# Side-chain swaps in an antibody Fv against a DUF4314 domain-containing protein

The target is a DUF4314 domain-containing protein.

Target sequence: MIDFTLVAKLKEQYPTGTRVQLIEMSDPYPVPPLTLGTIRLVDDIGQIHVRWDNGRTLPLNVVEDHFKTIK

Starting Fv, numbered sequentially along each chain: VH: EVQLVQSGAEVKKPGESLKISCKGSGYDLTDAWIGWVRQMPGKGLEWMGIILLELSTTRYSPSFQGQVTISADKSISTAYLQWSSLKASDTAMYYCARVVSLDGHNTVFGYWGQGTLVTVSS VL: QSVLTQPPSVSGAPGQRVTISCTGSSSNIGAGNYVHWYQQLPGTAPKLLIYGNNNRPSGVPDRFSGSKSGTSASLAITGLQSEDEADYYCQSYLNHRLRFVFGGGTKLTVL

All structures and effects on binding described here come from computation, not from laboratory measurement.

## Design 1: VH Val100 to Ile

In the starting Fv, our first template, VH Val100 of CDR-H3 rests against target Ile2 and Phe4. Swapping it for Ile is predicted to be neutral. Ile keeps the contact with Ile2 but not Phe4, so the extra carbon seems to offer no net gain. Val stays.

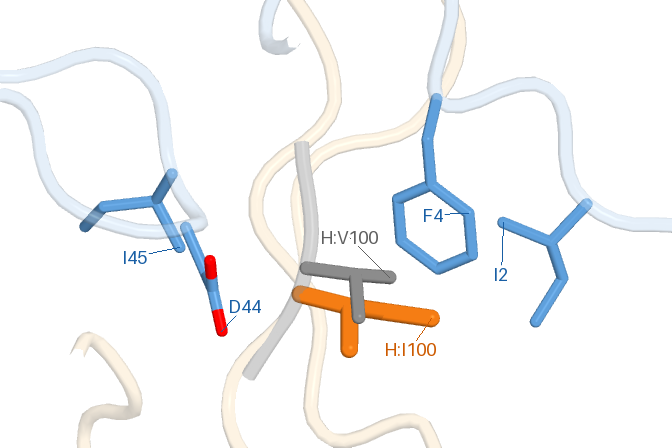
VH Val100 to Ile, with the old side chain gray, the new one orange, and target Ile2, Phe4, Asp44 and Ile45 blue. Here and below, any dashes link polar atoms that lie close in one sampled model; some don't hold up in repeat predictions, and the text doesn't count them.

## Design 2: VH Ala32 to Tyr and VH Glu54 to Leu

VH Ala32 in CDR-H1 only grazes target Asp44, while VH Glu54 in CDR-H2 lies against target Leu41. Together, the swaps are expected to reduce affinity, and neither is kept. The complex cannot be modelled reliably, so contacts offer no explanation, and neither swap can be blamed individually.

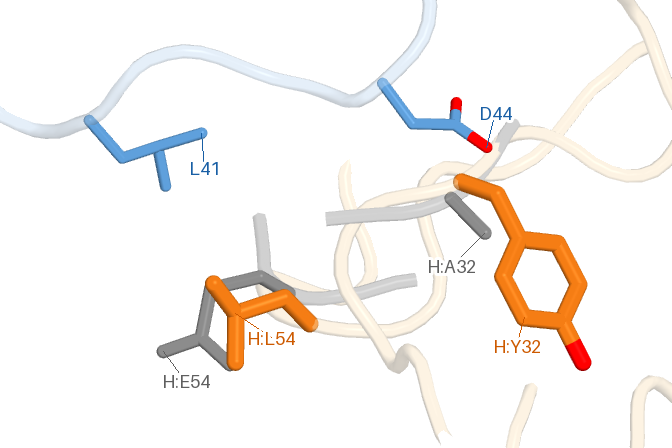
VH Ala32 to Tyr and VH Glu54 to Leu, with target Leu41 and Asp44.

## Design 3: VH Ala32 to Arg

VH Ala32, at the edge of target Asp44, now changes alone. Arg is predicted to be deleterious and is dropped. Again there is no trustworthy model of the complex. Arg might seem a natural partner for Asp, but this position may lack room for a large side chain.

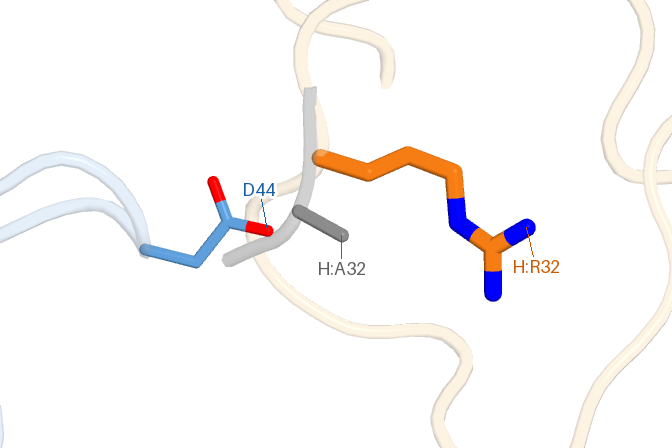
VH Ala32 to Arg beside target Asp44.

## Design 4: VH Asp31 to Tyr

VH Asp31 in CDR-H1 forms a salt bridge with target Lys11 and touches Asp43. Its backbone hydrogen-bonds to that of target Asp44, whose negative charge lies close to its own.

The swap is expected to enhance affinity, and this design becomes the template. Tyr preserves the backbone bond and lies against target Leu41 and Asp43. Relief of charge repulsion and broader packing probably outweigh the lost salt bridge.

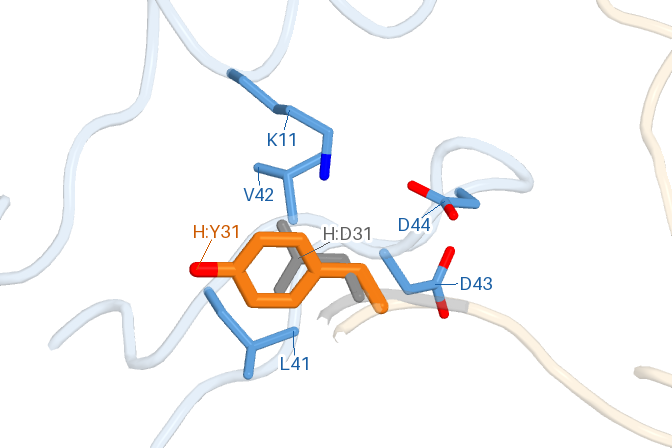
VH Asp31 to Tyr among target Lys11, Leu41, Asp43 and Asp44.

## Design 5: VH Ser101 to Leu and VL His96 to Arg

VH Ser101 in CDR-H3 touches target Ile45, whereas VL His96 in CDR-L3 has no lasting contact with the target. The pair of swaps is predicted to be beneficial, and both enter the template.

VH Leu101 contacts target Ile45 and Asp3, with a backbone-to-backbone hydrogen bond to the latter. VL Arg96 forms salt bridges with target Asp27 and Asp65, hydrogen-bonds to the backbones of Ser26 and Pro59, and rests against Met25 and Leu58. Elsewhere, VH Leu102 meets target Met1 and the VH Gly104 backbone bonds to Asp3, although VL Arg97 comes near the like-charged target Arg56.

Arg's long stem and positive tip appear well suited to this partly nonpolar, partly acidic patch. Because the swaps arrive together, however, their contributions cannot be separated.

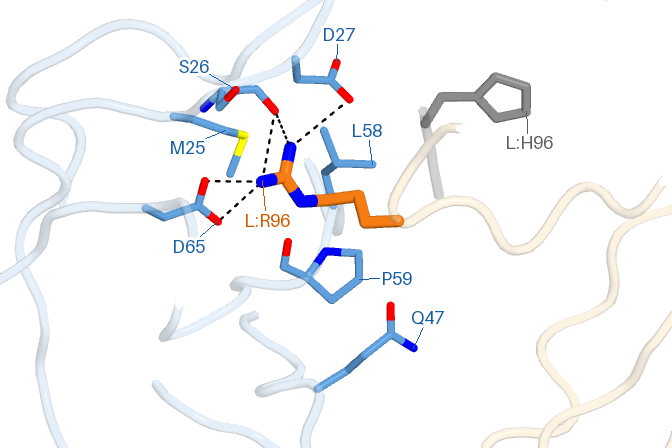
VL His96 to Arg near target Met25, Ser26, Asp27, Leu58, Pro59 and Asp65, with the old binder superimposed on the new pose.

## Design 6: VH Leu52 to Val and VH Thr107 to Phe

VH Leu52 in CDR-H2 sits against target Asp43 and His49, and VH Thr107 in CDR-H3 now just brushes target Ile45. This combination is predicted to be strongly deleterious and is discarded. No dependable binding arrangement emerges. Shortening one side chain could remove packing and enlarging the other could cause crowding, but both ideas are conjecture.

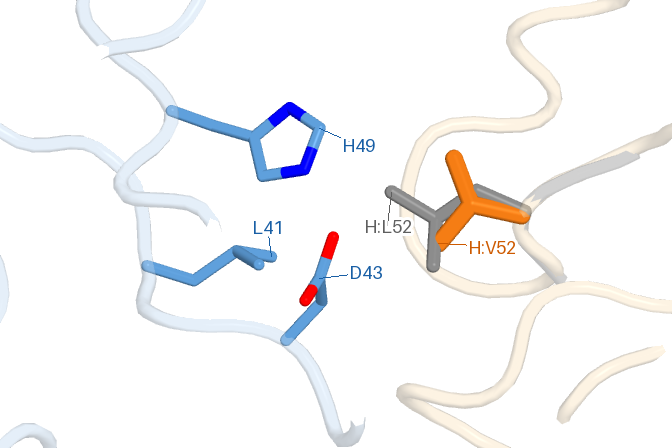
VH Leu52 to Val, with target Leu41, Asp43 and His49.

## Design 7: VH Tyr31 to Arg

VH Tyr31 contacts target Leu41 and Asp43 and bonds to the Asp44 backbone. With Arg here, affinity is expected to remain about the same, so Tyr stays. Arg retains the Asp44 bond and adds a hydrogen bond to the backbone of target Val42, which may compensate for the lost ring packing.

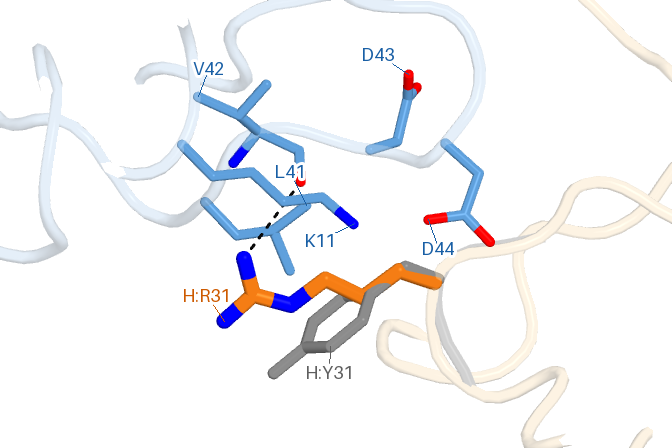
VH Tyr31 to Arg beside target Leu41, Val42, Asp43 and Asp44.

## Design 8: VH Tyr31 to Val

A short, branched side chain replaces the ring lying on target Leu41 and Asp43. The swap is expected to reduce affinity sharply and is not kept. Val touches Asp44 and keeps the backbone bond, but loses the ring's contacts, while VH Leu52 also parts from target Asp43. Val is probably too short to cover this surface.

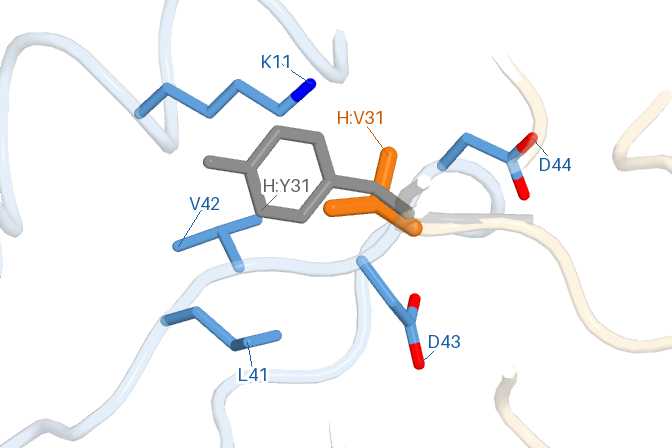
VH Tyr31 to Val beside target Leu41, Asp43 and Asp44.

## Design 9: VH Glu54 to Ala

VH Glu54 leans on target Leu41. Trimming it to Ala is predicted to be beneficial, giving a new template. Ala hardly reaches Leu41, so added contact does not explain the gain. More plausibly, it helps to remove a carboxylate from beside a nonpolar residue in a generally acidic site.

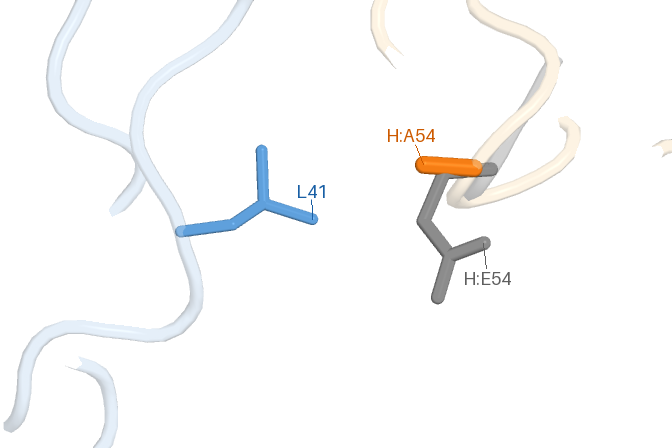
VH Glu54 to Ala next to target Leu41.

## Design 10: VH Leu52 to Phe

Here VH Leu52, which contacts target Asp43 and His49, changes alone. The predicted effect is strongly deleterious, and Leu stays. Phe keeps both contacts and adds target Leu41, but VH Leu55 loses its hold on His49. The ring may displace its neighbour, a reminder that an added contact need not mean a better fit.

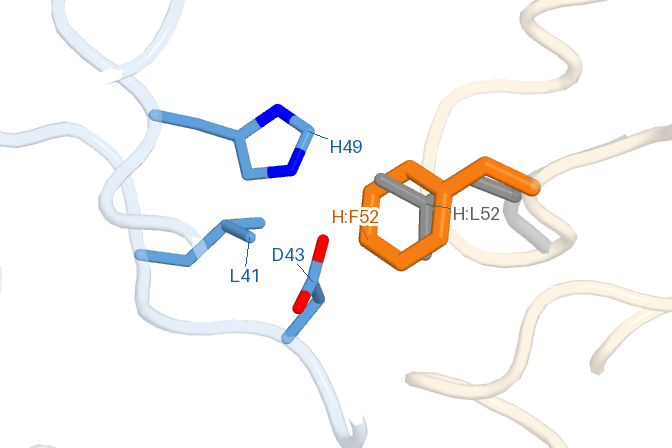
VH Leu52 to Phe among target Leu41, Asp43 and His49.

## Design 11: VH Thr107 to Trp

VH Thr107 makes only glancing contact with target Ile45. Trp is expected to reduce affinity and is set aside. It does settle against Ile45, but VL Arg96 loses its contact with target Met25 and its hydrogen bond to the Pro59 backbone. The bulky ring seems to gain local packing at the expense of CDR-L3.

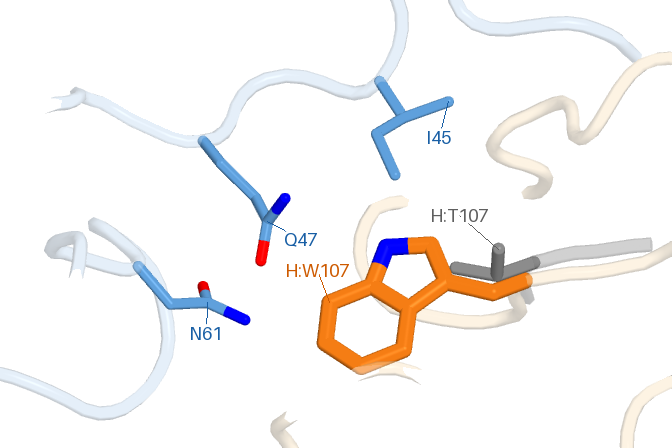
VH Thr107 to Trp, with target Ile45, Gln47 and Asn61.

## Design 12: VH Asp103 to Asn

VH Asp103 in CDR-H3 scarcely meets target Asp3. Its uncharged counterpart is predicted to be neutral, leaving the template unchanged. Asn gains a backbone hydrogen bond to Asp3, but the position may be too peripheral for either that bond or the lost charge to matter much.

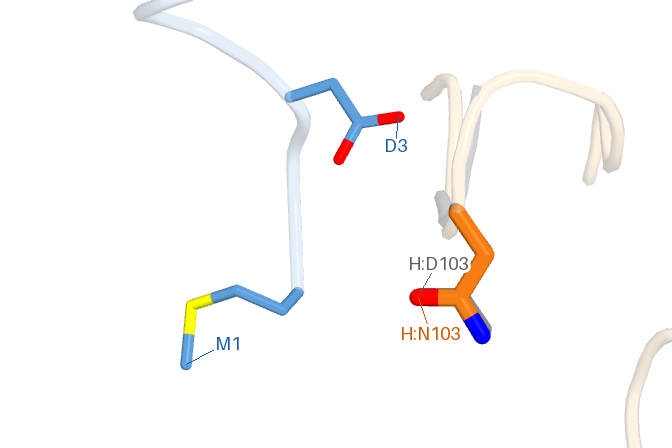
VH Asp103 to Asn near target Met1 and Asp3.

## Design 13: VH Ala54 to Val

VH Ala54 is only just within reach of target Leu41. Little change in affinity is expected from Val, and Ala remains. Val restores packing against Leu41 to no clear advantage, supporting the idea that the drawback of Glu here is its charge.

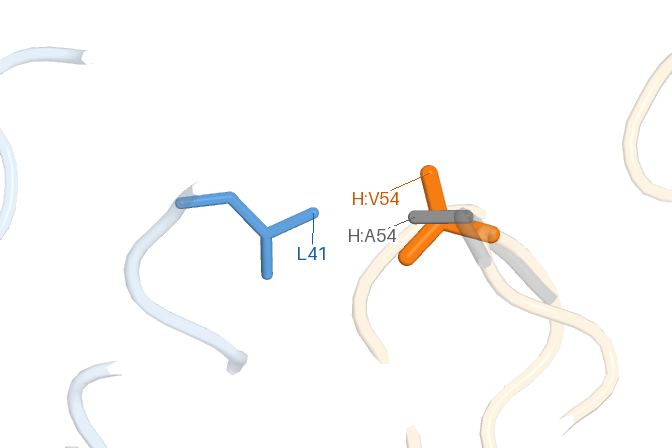
VH Ala54 to Val next to target Leu41.

## Design 14: VH Tyr31 to Lys

Lys replaces the VH Tyr31 ring that covers target Leu41 and Asp43. This swap is predicted to be deleterious and is not adopted. Only the backbone bond to target Asp44 survives. Lys supplies neither Tyr's packing nor Arg's bond to Val42, suggesting that positive charge alone is not enough.

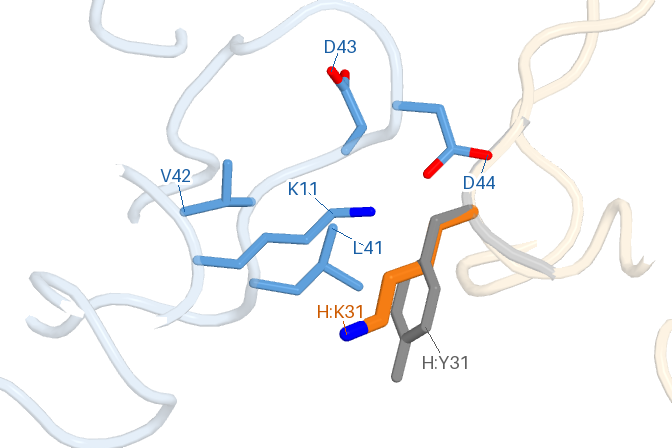
VH Tyr31 to Lys among target Lys11, Leu41, Val42, Asp43 and Asp44.

## Design 15: VL Gly32 to Ser

VL Gly32 in CDR-L1 makes no persistent contact with the target. The swap is predicted to be neutral, and Gly stays. Ser finds no partner either, probably because it lies too far from the interface.

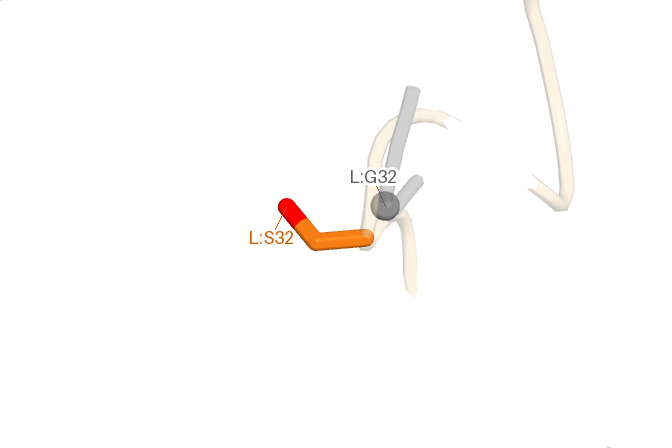
VL Gly32 to Ser, with no target residue near enough to show.

## Design 16: VH Tyr31 to Leu and VH Leu52 to Pro

Both original residues touch target Asp43. VH Tyr31 also engages target Leu41 and the Asp44 backbone, and VH Leu52 meets target His49. Swapping both is expected to reduce affinity greatly, so the template stands.

VH Leu31 merely skims Asp44, and VH Pro52 has no stable contact. The losses spread to the hydrogen bond from VH Trp33 to target Asp43, the packing of VH Leu55 against target Arg40, and the salt bridge from VH Arg98 to target Asp44. Instead, VH Arg98 meets target Phe4 and VH His105 meets target Val63. This pattern suggests a shifted interface, perhaps because Pro distorts CDR-H2, though either swap could contribute.

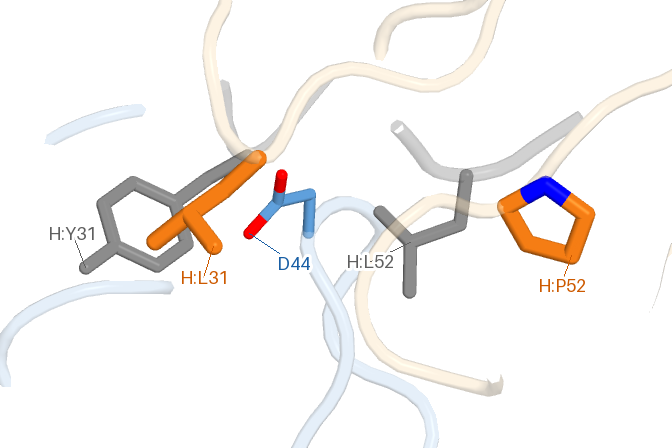
VH Tyr31 to Leu and VH Leu52 to Pro with target Asp44, the old binder superimposed on the new pose.

## Design 17: VH Tyr31 to Val

The swap from Design 8 recurs on the template carrying VH Ala54, again removing the ring from target Leu41 and Asp43. It is predicted to be deleterious, though less severely than before, and Tyr stays. Val again touches only Asp44 and bonds to its backbone, consistent with insufficient reach.

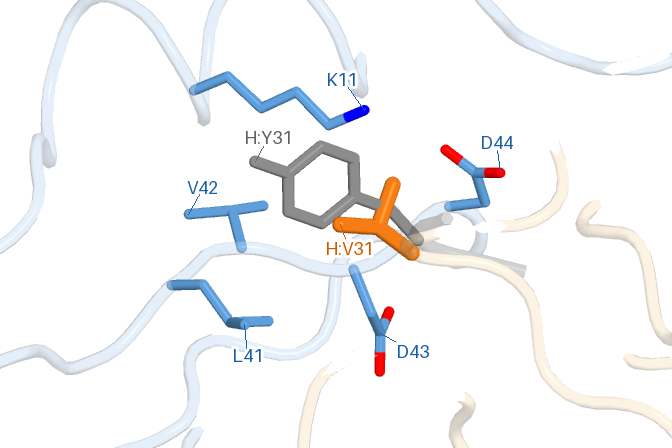
VH Tyr31 to Val, with target Leu41, Asp43 and Asp44.

## The resulting Fv

Design 9 ranks highest, with predicted binding far better than that of the starting Fv. It carries VH Asp31 to Tyr, VH Glu54 to Ala, VH Ser101 to Leu and VL His96 to Arg, and its interface is modelled with confidence.

Final sequence: VH: EVQLVQSGAEVKKPGESLKISCKGSGYDLTYAWIGWVRQMPGKGLEWMGIILLALSTTRYSPSFQGQVTISADKSISTAYLQWSSLKASDTAMYYCARVVLLDGHNTVFGYWGQGTLVTVSS VL: QSVLTQPPSVSGAPGQRVTISCTGSSSNIGAGNYVHWYQQLPGTAPKLLIYGNNNRPSGVPDRFSGSKSGTSASLAITGLQSEDEADYYCQSYLNRRLRFVFGGGTKLTVL

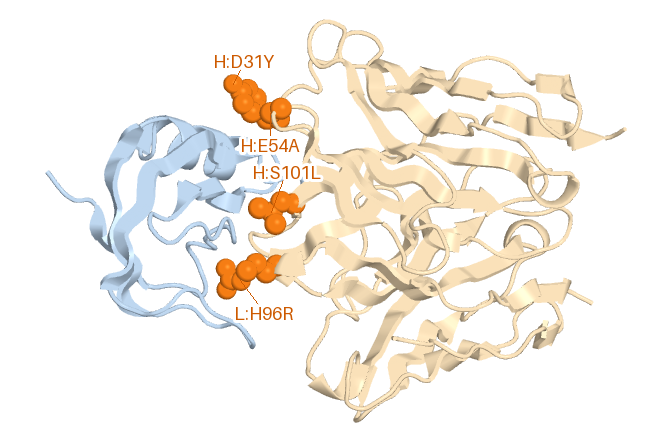
The whole final complex, with the target pale blue, the binder pale orange, and side chains that differ from the start as orange spheres.

## What this target wants from a binder

Along target Leu41 to Ile45, the predictions favor close packing supported by polar bonds. VH position 31 suits Tyr, with Arg a comparable alternative. VH Trp33 hydrogen-bonds to Asp43 and covers Ile45, while VH Arg98 pairs with Asp44, although neither is varied here. In CDR-H2, VH Leu52 and Leu55 meet target His49 and its neighbours, and an uncharged Ala or Val suits VH position 54.

The favored models also place nonpolar side chains at VH positions 99 to 102 against target Ile45 and the N-terminus, with backbone hydrogen bonds to Asp3. VH Tyr111 adds contact with target Ile2, and VL Leu98 with Ile45. Positive side chains face the acidic patch, where VL Arg96 bridges to target Asp27 and Asp65, and VL Arg97 to Asp27.

The predictions argue against Asp, Val or Lys at VH position 31, Glu at VH 54, and the bulk of Arg at VH 32, Phe at VH 52 or Trp at VH 107. They favor side chains that fit their own patch while leaving their neighbours' contacts intact.